The target is a nitrogen fixation protein from Cytophagaceae, possibly a single domain of it: MVTPHTTLCPSATAQEGALLLGVVGPDKSVRFLPEPEPMTTQLTESVTAIDNPEQHFRFANKCAKSGCNQWQSGRCGVIDLVMSVNQHLEAPVSLPPCAIRAQCRWHKQSGPTACTVCLFIITDSSKTSEERLEYIDANF

The starting binder is a 63-residue minibinder: QKKKKYYYIEYYEEEDENGVYAYDYRYLRWYDDDGNERILAAYFYYDKNGEVEYYELYIYTKN

The predicted pose of the binder on its target:
Amino acid sequence: MVTPHTTLCPSATAQEGALLLGVVGPDKSVRFLPEPEPMTTQLTESVTAIDNPEQHFRFANKCAKSGCNQWQSGRCGVIDLVMSVNQHLEAPVSLPPCAIRAQCRWHKQSGPTACTVCLFIITDSSKTSEERLEYIDANF
Amino acid sequence: QKKKKYYYIEYYEEEDENGVYAYDYRYLRWYDDDGNERILAAYFYYDKNGEVEYYELYIYTKN
């Protein structure tokens, strides 16, 4: 259950109870909806009928902290890894609107710099941290 | 490829007074709890170099 006080992972898997945040465009960059859409049972059925739905859409859900296999030493390891390999990526002049920024684990942990790289992250929850680094280096 | 499709991607080229422009249109359909059809619609417009220069993204209830 997501509540106003819940810290959110902005790169969650497609599942009931999550929030649909946006769409991955043909340029592999995420574009956010003006308002997140709740992942109801029927929306979830439509989304999960698509192969690898996280390659087409961005989702948010409760940050599981130590319950997440990417959680390391009190931090989300995903955004730390992405920031470490994107040191020279130029930030946009302004941040894209984001409906969950105030609750976002990545923003809370790494500040607005995380938001500049967030658009380019495609969720693949099947990968380890080292596999994610290899994927990011190959694709960014 | 035999699965029922819920996410459609269509590509178009059109001409206006400034020449040919291209975009793709993507949409996802589902039903809300009242049985109304919901549409997520995304448009990505390409510049002359083939890069996305503009987009529209929204959700609406059909009917």

The target's site combines helical residues (Gln42, Leu43, Ser46, Val47, His56), strand residues (including Val23, Arg31, Leu33, Glu37 and Phe57) and loop residues (including Pro26, Asp27 and Ile50). The binder meets it with four strands and nearby loops.

All structures and substitution effects here are computed predictions, not measurements. Every substitution is in the binder, and each design is built on and compared with the reference, the best design so far.

## Design 1

Q: What happens when the starting binder takes p.Tyr7Phe, p.Leu28Val, p.Val52Pro and p.Tyr58Arg?

A: The predicted effect is strongly negative. The binder's Phe7 (strand 1) still lies against target Ile50, His56 and Phe57, and its Val28 (strand 2) still reaches target Phe57. However, target Pro26 loses both the binder's loop residue 52 and its Arg26, and binder position 58 gives up a faint touch on target Leu33. A thinner cover over Pro26 may matter, but no substitution is isolated.

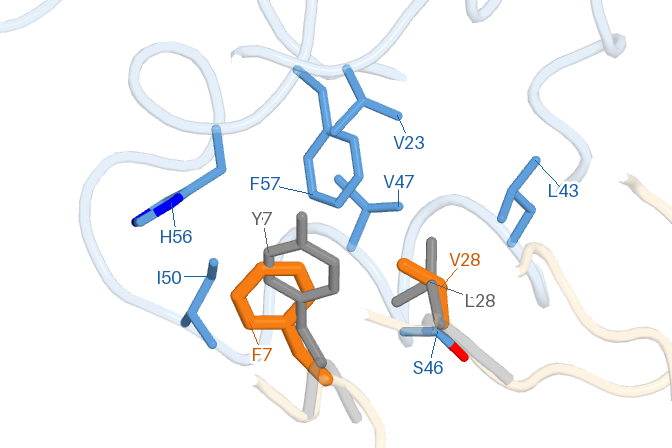
p.Tyr7Phe and p.Leu28Val near target Ile50, His56 and Phe57, with old side chains gray, new ones orange and target residues blue. Each close-up shows one of several predicted models, with close polar atoms joined by dashes; the text counts only contacts that most of the models share.

## Design 2

Q: How do p.Lys3Val, p.Tyr6Met, p.Leu28Phe and p.Tyr58Lys fare together?

A: This design is much less likely to bind, by the model. The binder's larger Phe28 adds target Ser46, Val47 and Ile50, but its N-terminal loop lets go. Valine cannot reproduce binder Lys3's salt bridge to target Asp51 or its hydrogen bond to the Ala49 backbone, and binder Met6 loses target Ser46 and Ala49. The backbone hydrogen bond from binder Arg29 to target Ser46 also disappears.

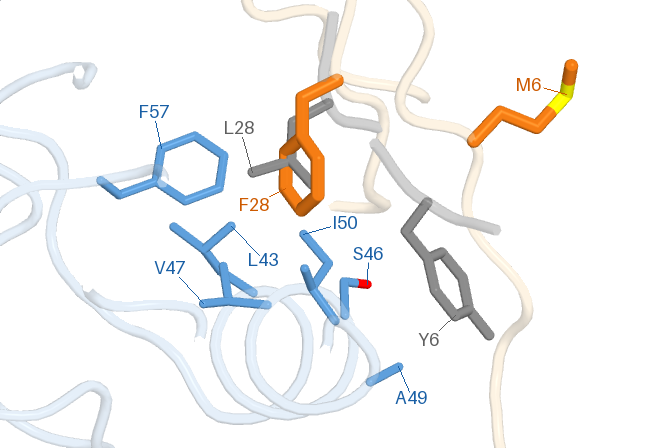
p.Leu28Phe and p.Tyr6Met beside target Ser46, Val47, Ala49, Ile50 and Phe57.

## Design 3

Q: What follows from p.Arg38Glu, p.Phe44Leu and p.Tyr46Lys in strand 3, with p.Val52Thr in a loop?

A: They are predicted to impair binding severely. The binder cannot be placed reliably, so only the old contacts offer clues. Binder Arg38 pairs with target Glu37, which a glutamate would probably repel. The other positions all surround target Pro26, whose ring plausibly prefers the original aromatic and nonpolar neighbors.

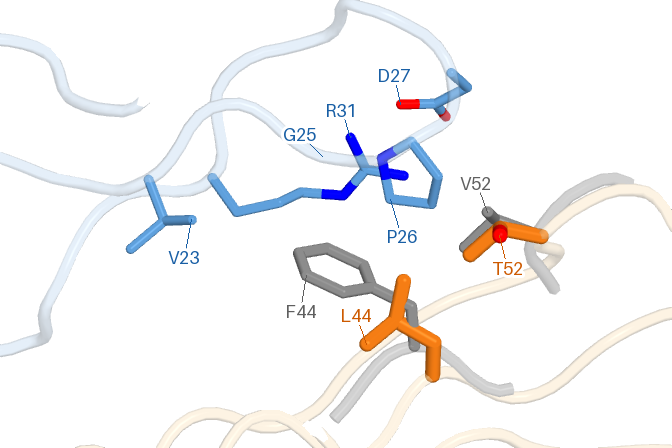
p.Phe44Leu and p.Val52Thr, overlaid on the reference pose, near target Val23, Pro26, Asp27 and Arg31.

## Design 4

Q: What does p.Tyr31Ser do in strand 2?

A: The predicted effect is neutral, and the reference stays. Tyrosine and serine alike only graze target Gln42, suggesting that the ring adds little here.

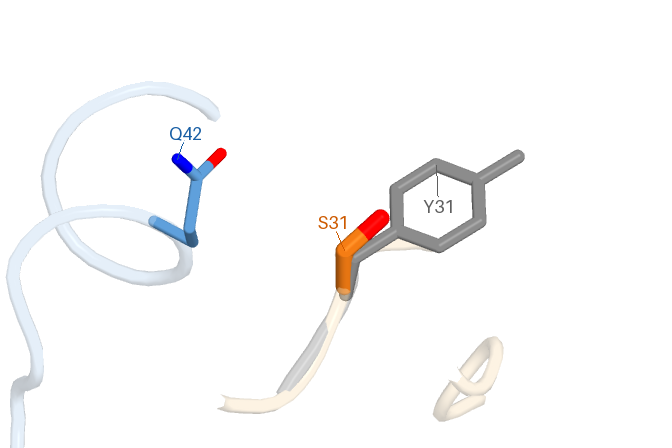
p.Tyr31Ser beside target Gln42.

## Design 5

Q: How does the binder respond to p.Arg29Ala, p.Tyr31Leu, p.Tyr55Trp and p.Ile59Phe?

A: By the model, it is far less likely to bind. Binder Ala29 keeps the hydrogen bond to target Ser46, which needs only backbone, and binder Leu31 settles against target Gln42. In strand 4, the binder's Trp55 still meets target Arg31, but its Phe59 loses target Leu33. Binder Tyr6 also leaves target Ser46 and Ala49, and binder Tyr7 leaves target His56. The bulkier rings may shift the fit.

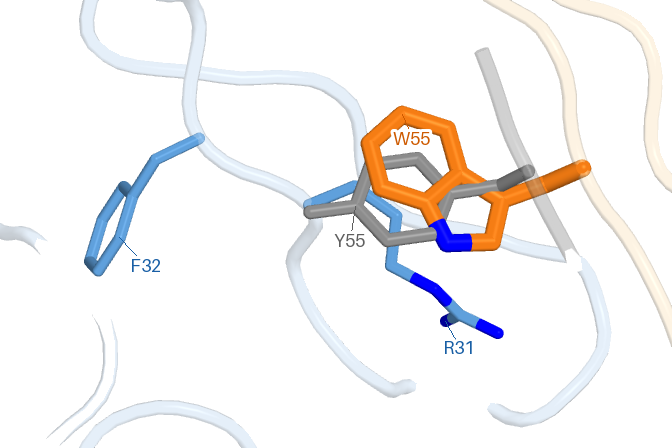
p.Tyr55Trp beside target Arg31 and Phe32.

## Design 6

Q: What comes of p.Leu28Gln, p.Tyr46Thr, p.Leu57Phe and p.Ile59Met?

A: The predicted effect is strongly negative, and no dependable complex emerges. In the reference, the binder's Leu28 meets target Phe57, its Tyr46 meets target Pro26, and its Leu57 and Ile59 share target Leu33. Added polarity, a lost ring or crowding could each disturb these largely nonpolar contacts.

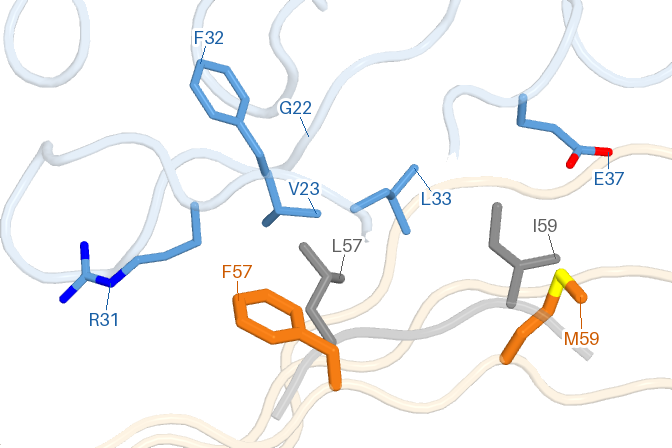
p.Leu57Phe and p.Ile59Met, overlaid on the reference pose, near target Val23, Arg31, Leu33 and Glu37.

## Design 7

Q: Where do p.Tyr7Pro, p.Tyr31Phe, p.Val52Ile and p.Leu57Met lead?

A: The set is predicted to impair binding. Binder positions 31, 52 and 57 keep their partners, but binder Pro7 holds only target Ile50, losing His56 and Phe57, and neighboring Tyr6 comes away from the target. Proline lacks the backbone NH used in strand pairing, making it a plausible but unproven cause.

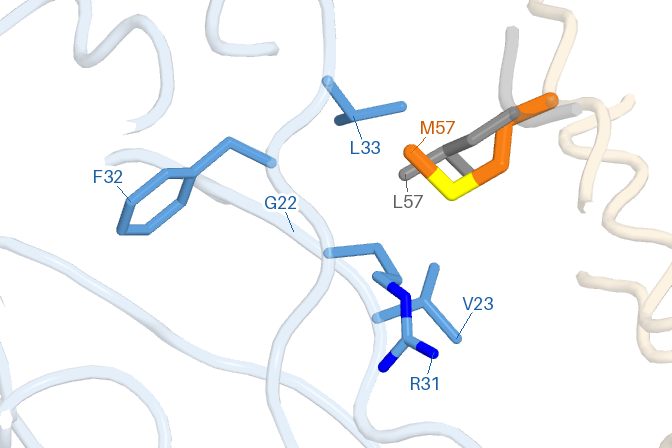
p.Leu57Met beside target Val23, Arg31, Phe32 and Leu33.

## Design 8

Q: What does p.Leu57Asp do in strand 4?

A: It is predicted to improve binding, and this design becomes the reference. Leucine touches target Val23, Arg31, Phe32 and Leu33, whereas the shorter, charged aspartate keeps only Leu33. Elsewhere, binder Tyr7 gains a hydrogen bond to target His56, while binder Arg26 trades target Pro26 for Val23 and bonds to the His56 backbone. The gain may come from this resettling, since aspartate's own contacts do not explain it.

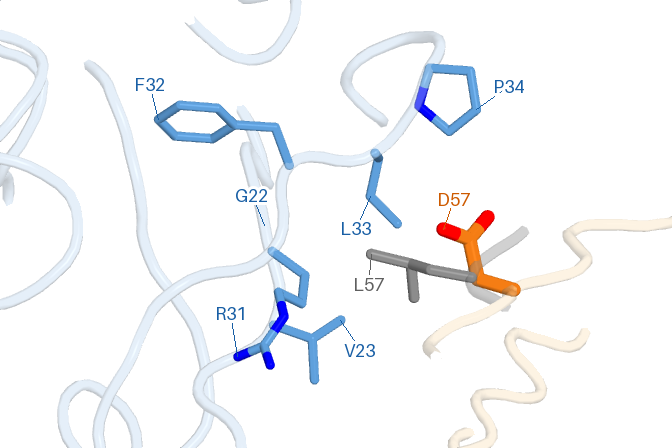
p.Leu57Asp near target Val23, Arg31, Phe32 and Leu33.

## Design 9

Q: With Asp57 now in the binder, what is the effect of p.Tyr7Phe in strand 1?

A: Predicted binding is essentially unchanged, so the reference keeps tyrosine. The ring still rests against target Ile50, His56 and Phe57, but without a hydroxyl it cannot hydrogen-bond to His56. Binder Arg26 loses its bond to that residue too, so both bonds appear dispensable.

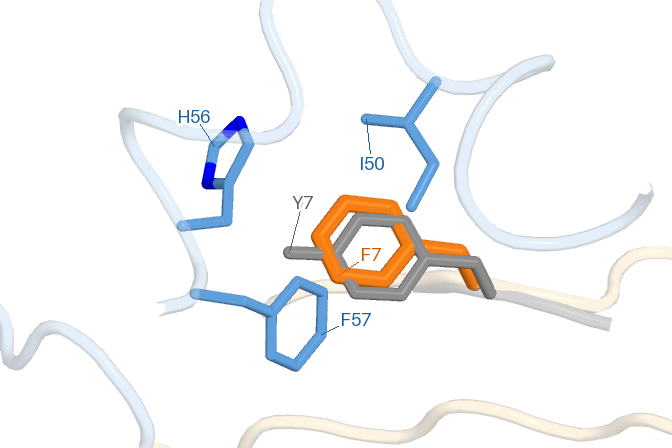
p.Tyr7Phe beside target Ile50, His56 and Phe57.

## Design 10

Q: How do p.Tyr6Leu, p.Arg26Ala, p.Leu40Met and p.Val52Leu turn out?

A: The model makes this design much less likely to bind and finds no trustworthy placement. Alanine removes the side chain with which binder Arg26 reaches target Val23 and the backbone of Val24 and His56. Methionine replaces binder Leu40, in strand 3, against target Val23 and Leu33. Weakening both contacts with Val23 may be costly, though the loop substitutions could also contribute.

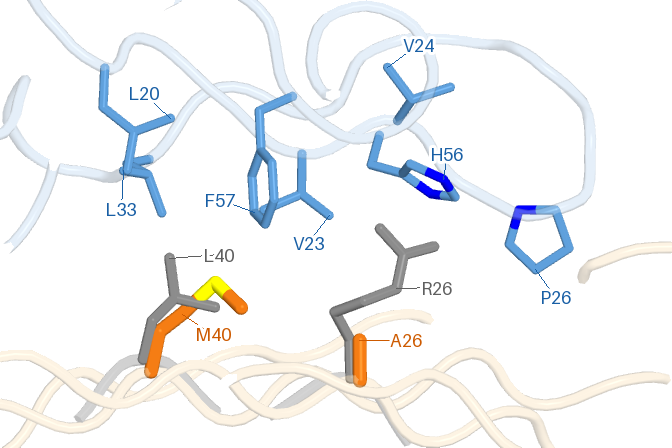
p.Leu40Met and p.Arg26Ala near target Val23, Val24, Leu33, His56 and Phe57.

## Design 11

Q: What results from p.Tyr7Phe, p.Arg26Thr, p.Phe44Tyr and p.Ile59Arg?

A: The predicted effect is negative. Binder Arg59 gains a salt bridge to target Glu37 and a hydrogen bond to the Glu35 backbone. Yet the binder's Tyr44 loses target Val23 and Arg31, its Leu40 loses Val23, and its short Thr26 only brushes Val23 and Phe57 of the target. The new polar links apparently cannot offset the looser nonpolar fit.

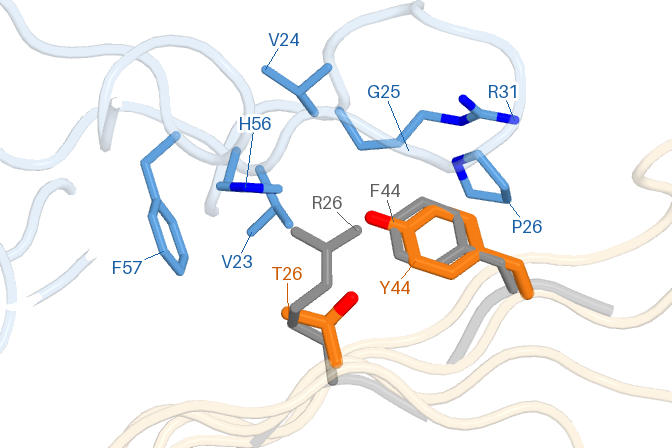
p.Phe44Tyr and p.Arg26Thr near target Val23, Gly25, Pro26, Arg31 and Phe57.

## Design 12

Q: What about p.Tyr7Ser, p.Leu28Met, p.Tyr31Phe and p.Phe44Ile?

A: Predicted binding is greatly impaired, and the binder's position becomes uncertain. Small, polar serine probably cannot fill binder Tyr7's place against target Ile50, His56 and Phe57. Isoleucine also removes the flat ring that binder Phe44 lays across target Val23, Gly25, Pro26 and Arg31. The individual costs cannot be separated.

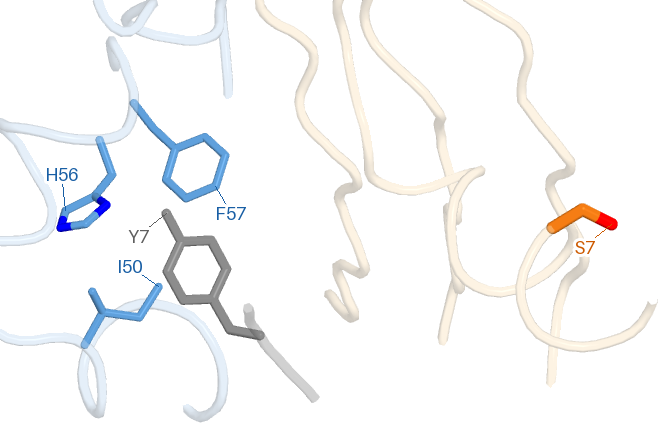
p.Tyr7Ser, overlaid on the reference pose, beside target Ile50, His56 and Phe57.

## Design 13

Q: How does the reference take p.Trp30Tyr, p.Arg38Tyr, p.Leu40Ile and p.Tyr43Ala?

A: The predicted effect is sharply negative, with no credible bound arrangement. The substitutions shrink binder Trp30 against target Glu37 and Leu43, remove binder Arg38's charge beside Glu37, and reshape binder Leu40. Binder Tyr43 has no lasting target contact, though it might support the fold. Any of these could be responsible.

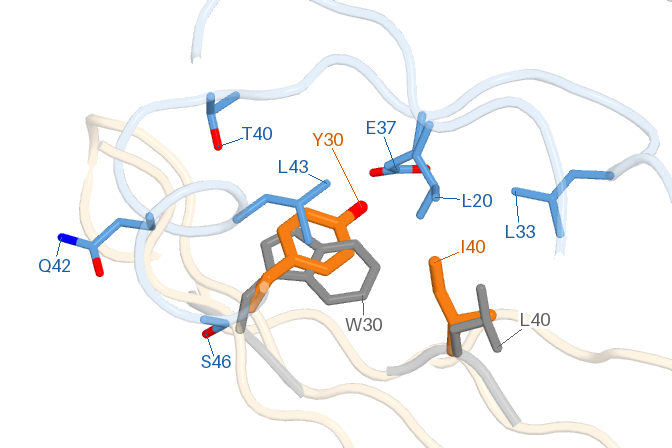
p.Leu40Ile and p.Trp30Tyr, overlaid on the reference pose, near target Leu33, Glu37, Gln42 and Leu43.

## Design 14

Q: What does p.Arg29Phe do in strand 2?

A: This design is less likely to bind, by the model. The backbone hydrogen bond to target Ser46 survives. Binder Arg26 moves from target Val23 back to Pro26, and the hydrogen bonds to target His56 vanish. Design 9 loses those bonds without penalty, so the contacts do not clearly explain this result.

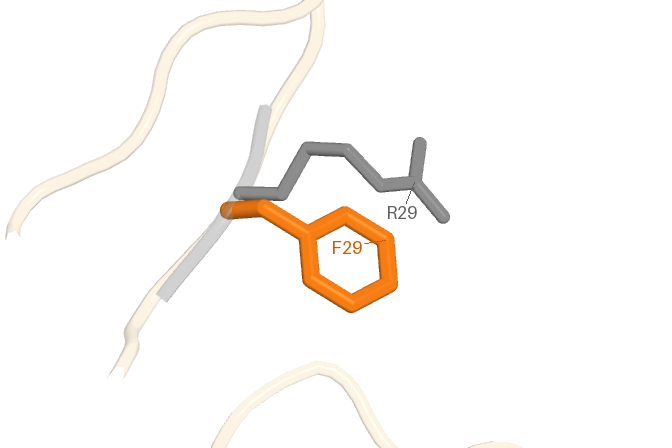
p.Arg29Phe, with no target residue near enough to be drawn.

## Design 15

Q: What happens with p.Tyr6Pro, p.Tyr7Phe, p.Arg26Thr and p.Asp57Ile?

A: The predicted effect is positive, and all four pass into the new reference. Binder Pro6 releases target Ser46 and Ala49, while binder Phe7 keeps its nonpolar contacts. The binder's Thr26 exchanges arginine's hydrogen bonds for a close fit against target Val23 and Phe57, and its Ile57 extends from target Leu33 to Val23 and Arg31. The binder's Ala42 also meets target Val23, and its Leu40 trades target Leu33 for Phe57.

A more continuous nonpolar surface plausibly explains the gain. Phe7 and Thr26 also appear in the binder of design 11, so context matters and no single substitution earns the credit.

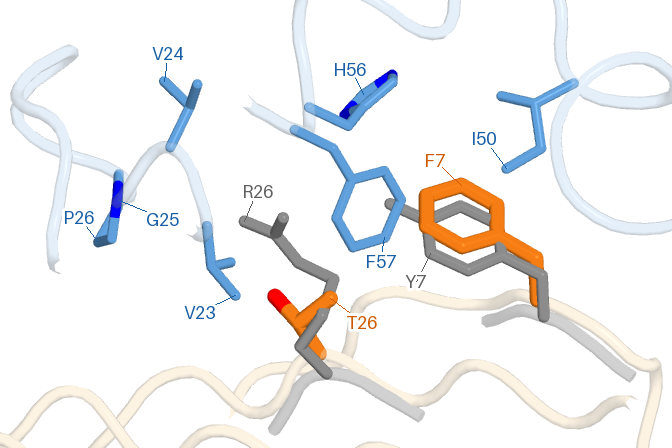
p.Tyr7Phe and p.Arg26Thr near target Val23, Ile50, His56 and Phe57.

## Design 16

Q: What does p.Phe7Val change in strand 1?

A: The model finds it about as likely to bind, and the reference keeps phenylalanine. Valine holds target Ile50 and Phe57 and adds Ala49, while binder Ile9 takes over the contact with target His56. With that help, a smaller nonpolar side chain seems sufficient.

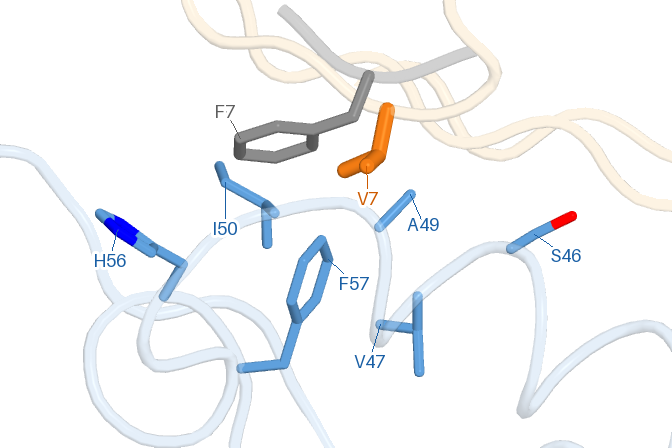
p.Phe7Val beside target Ala49, Ile50, His56 and Phe57.

## Design 17

Q: What does p.Leu28Gln do in strand 2?

A: It is predicted to impair binding severely, leaving no reliable pose. Binder Leu28 sits against target Phe57, near Leu43 and Val47, where a polar amide would probably lack hydrogen-bond partners. This substitution alone could account for the outcome of design 6.

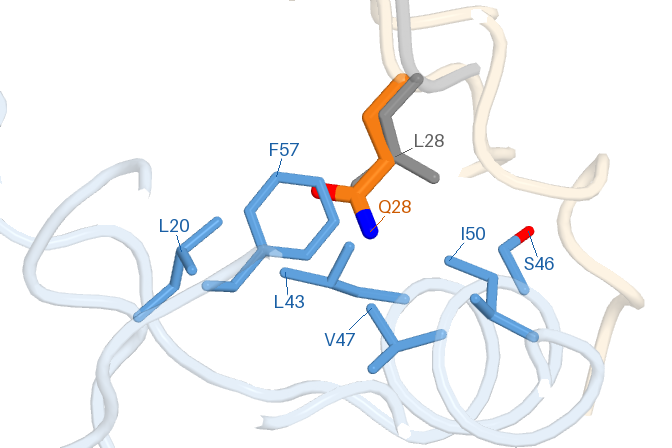
p.Leu28Gln, overlaid on the reference pose, near target Leu43, Val47, Ile50 and Phe57.

## What the target wants

Design 15 is the best overall, with a confidently modelled interface and far better predicted binding than the start. Its net substitutions are p.Tyr6Pro, p.Tyr7Phe, p.Arg26Thr and p.Leu57Ile.

Its sequence is: QKKKKPFYIEYYEEEDENGVYAYDYTYLRWYDDDGNERILAAYFYYDKNGEVEYYEIYIYTKN

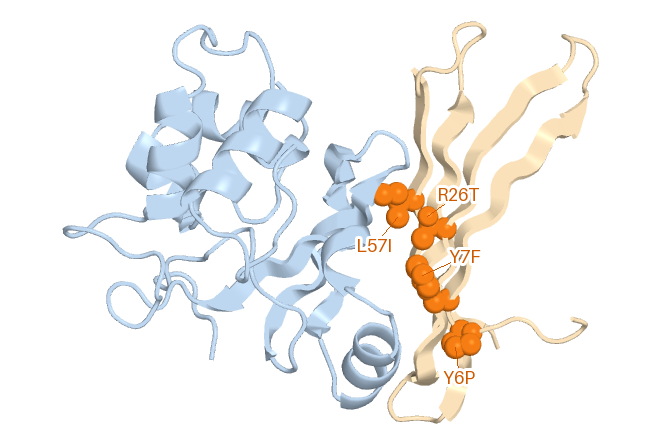
The final complex, with the target pale blue, the binder pale orange and side chains that differ from the start as orange spheres.

The predictions favor a close, mostly nonpolar cover over target Val23, Leu33, Ile50 and Phe57. Leucine at binder position 28 has the most direct support. Position 7 accepts tyrosine, phenylalanine or valine, depending on context. The binder's Thr26, Leu40, Ala42, Ile57 and Ile59 complete this surface, although position 57 also accommodates aspartate.

Around it, the favored binder keeps Phe44, Tyr46 and Val52 at target Pro26, Tyr55 at target Arg31, Trp30 at target Leu43, and Arg38 opposite target Glu37. These are changed only in groups, so their individual importance is uncertain. Binder position 31 appears tolerant, and hydrogen bonds to target His56 look optional.

The predictions argue against glutamine at binder position 28 and phenylalanine at 29. More tentatively, they discourage proline or serine at 7, replacing Phe44, and giving up nonpolar fit for extra polar links.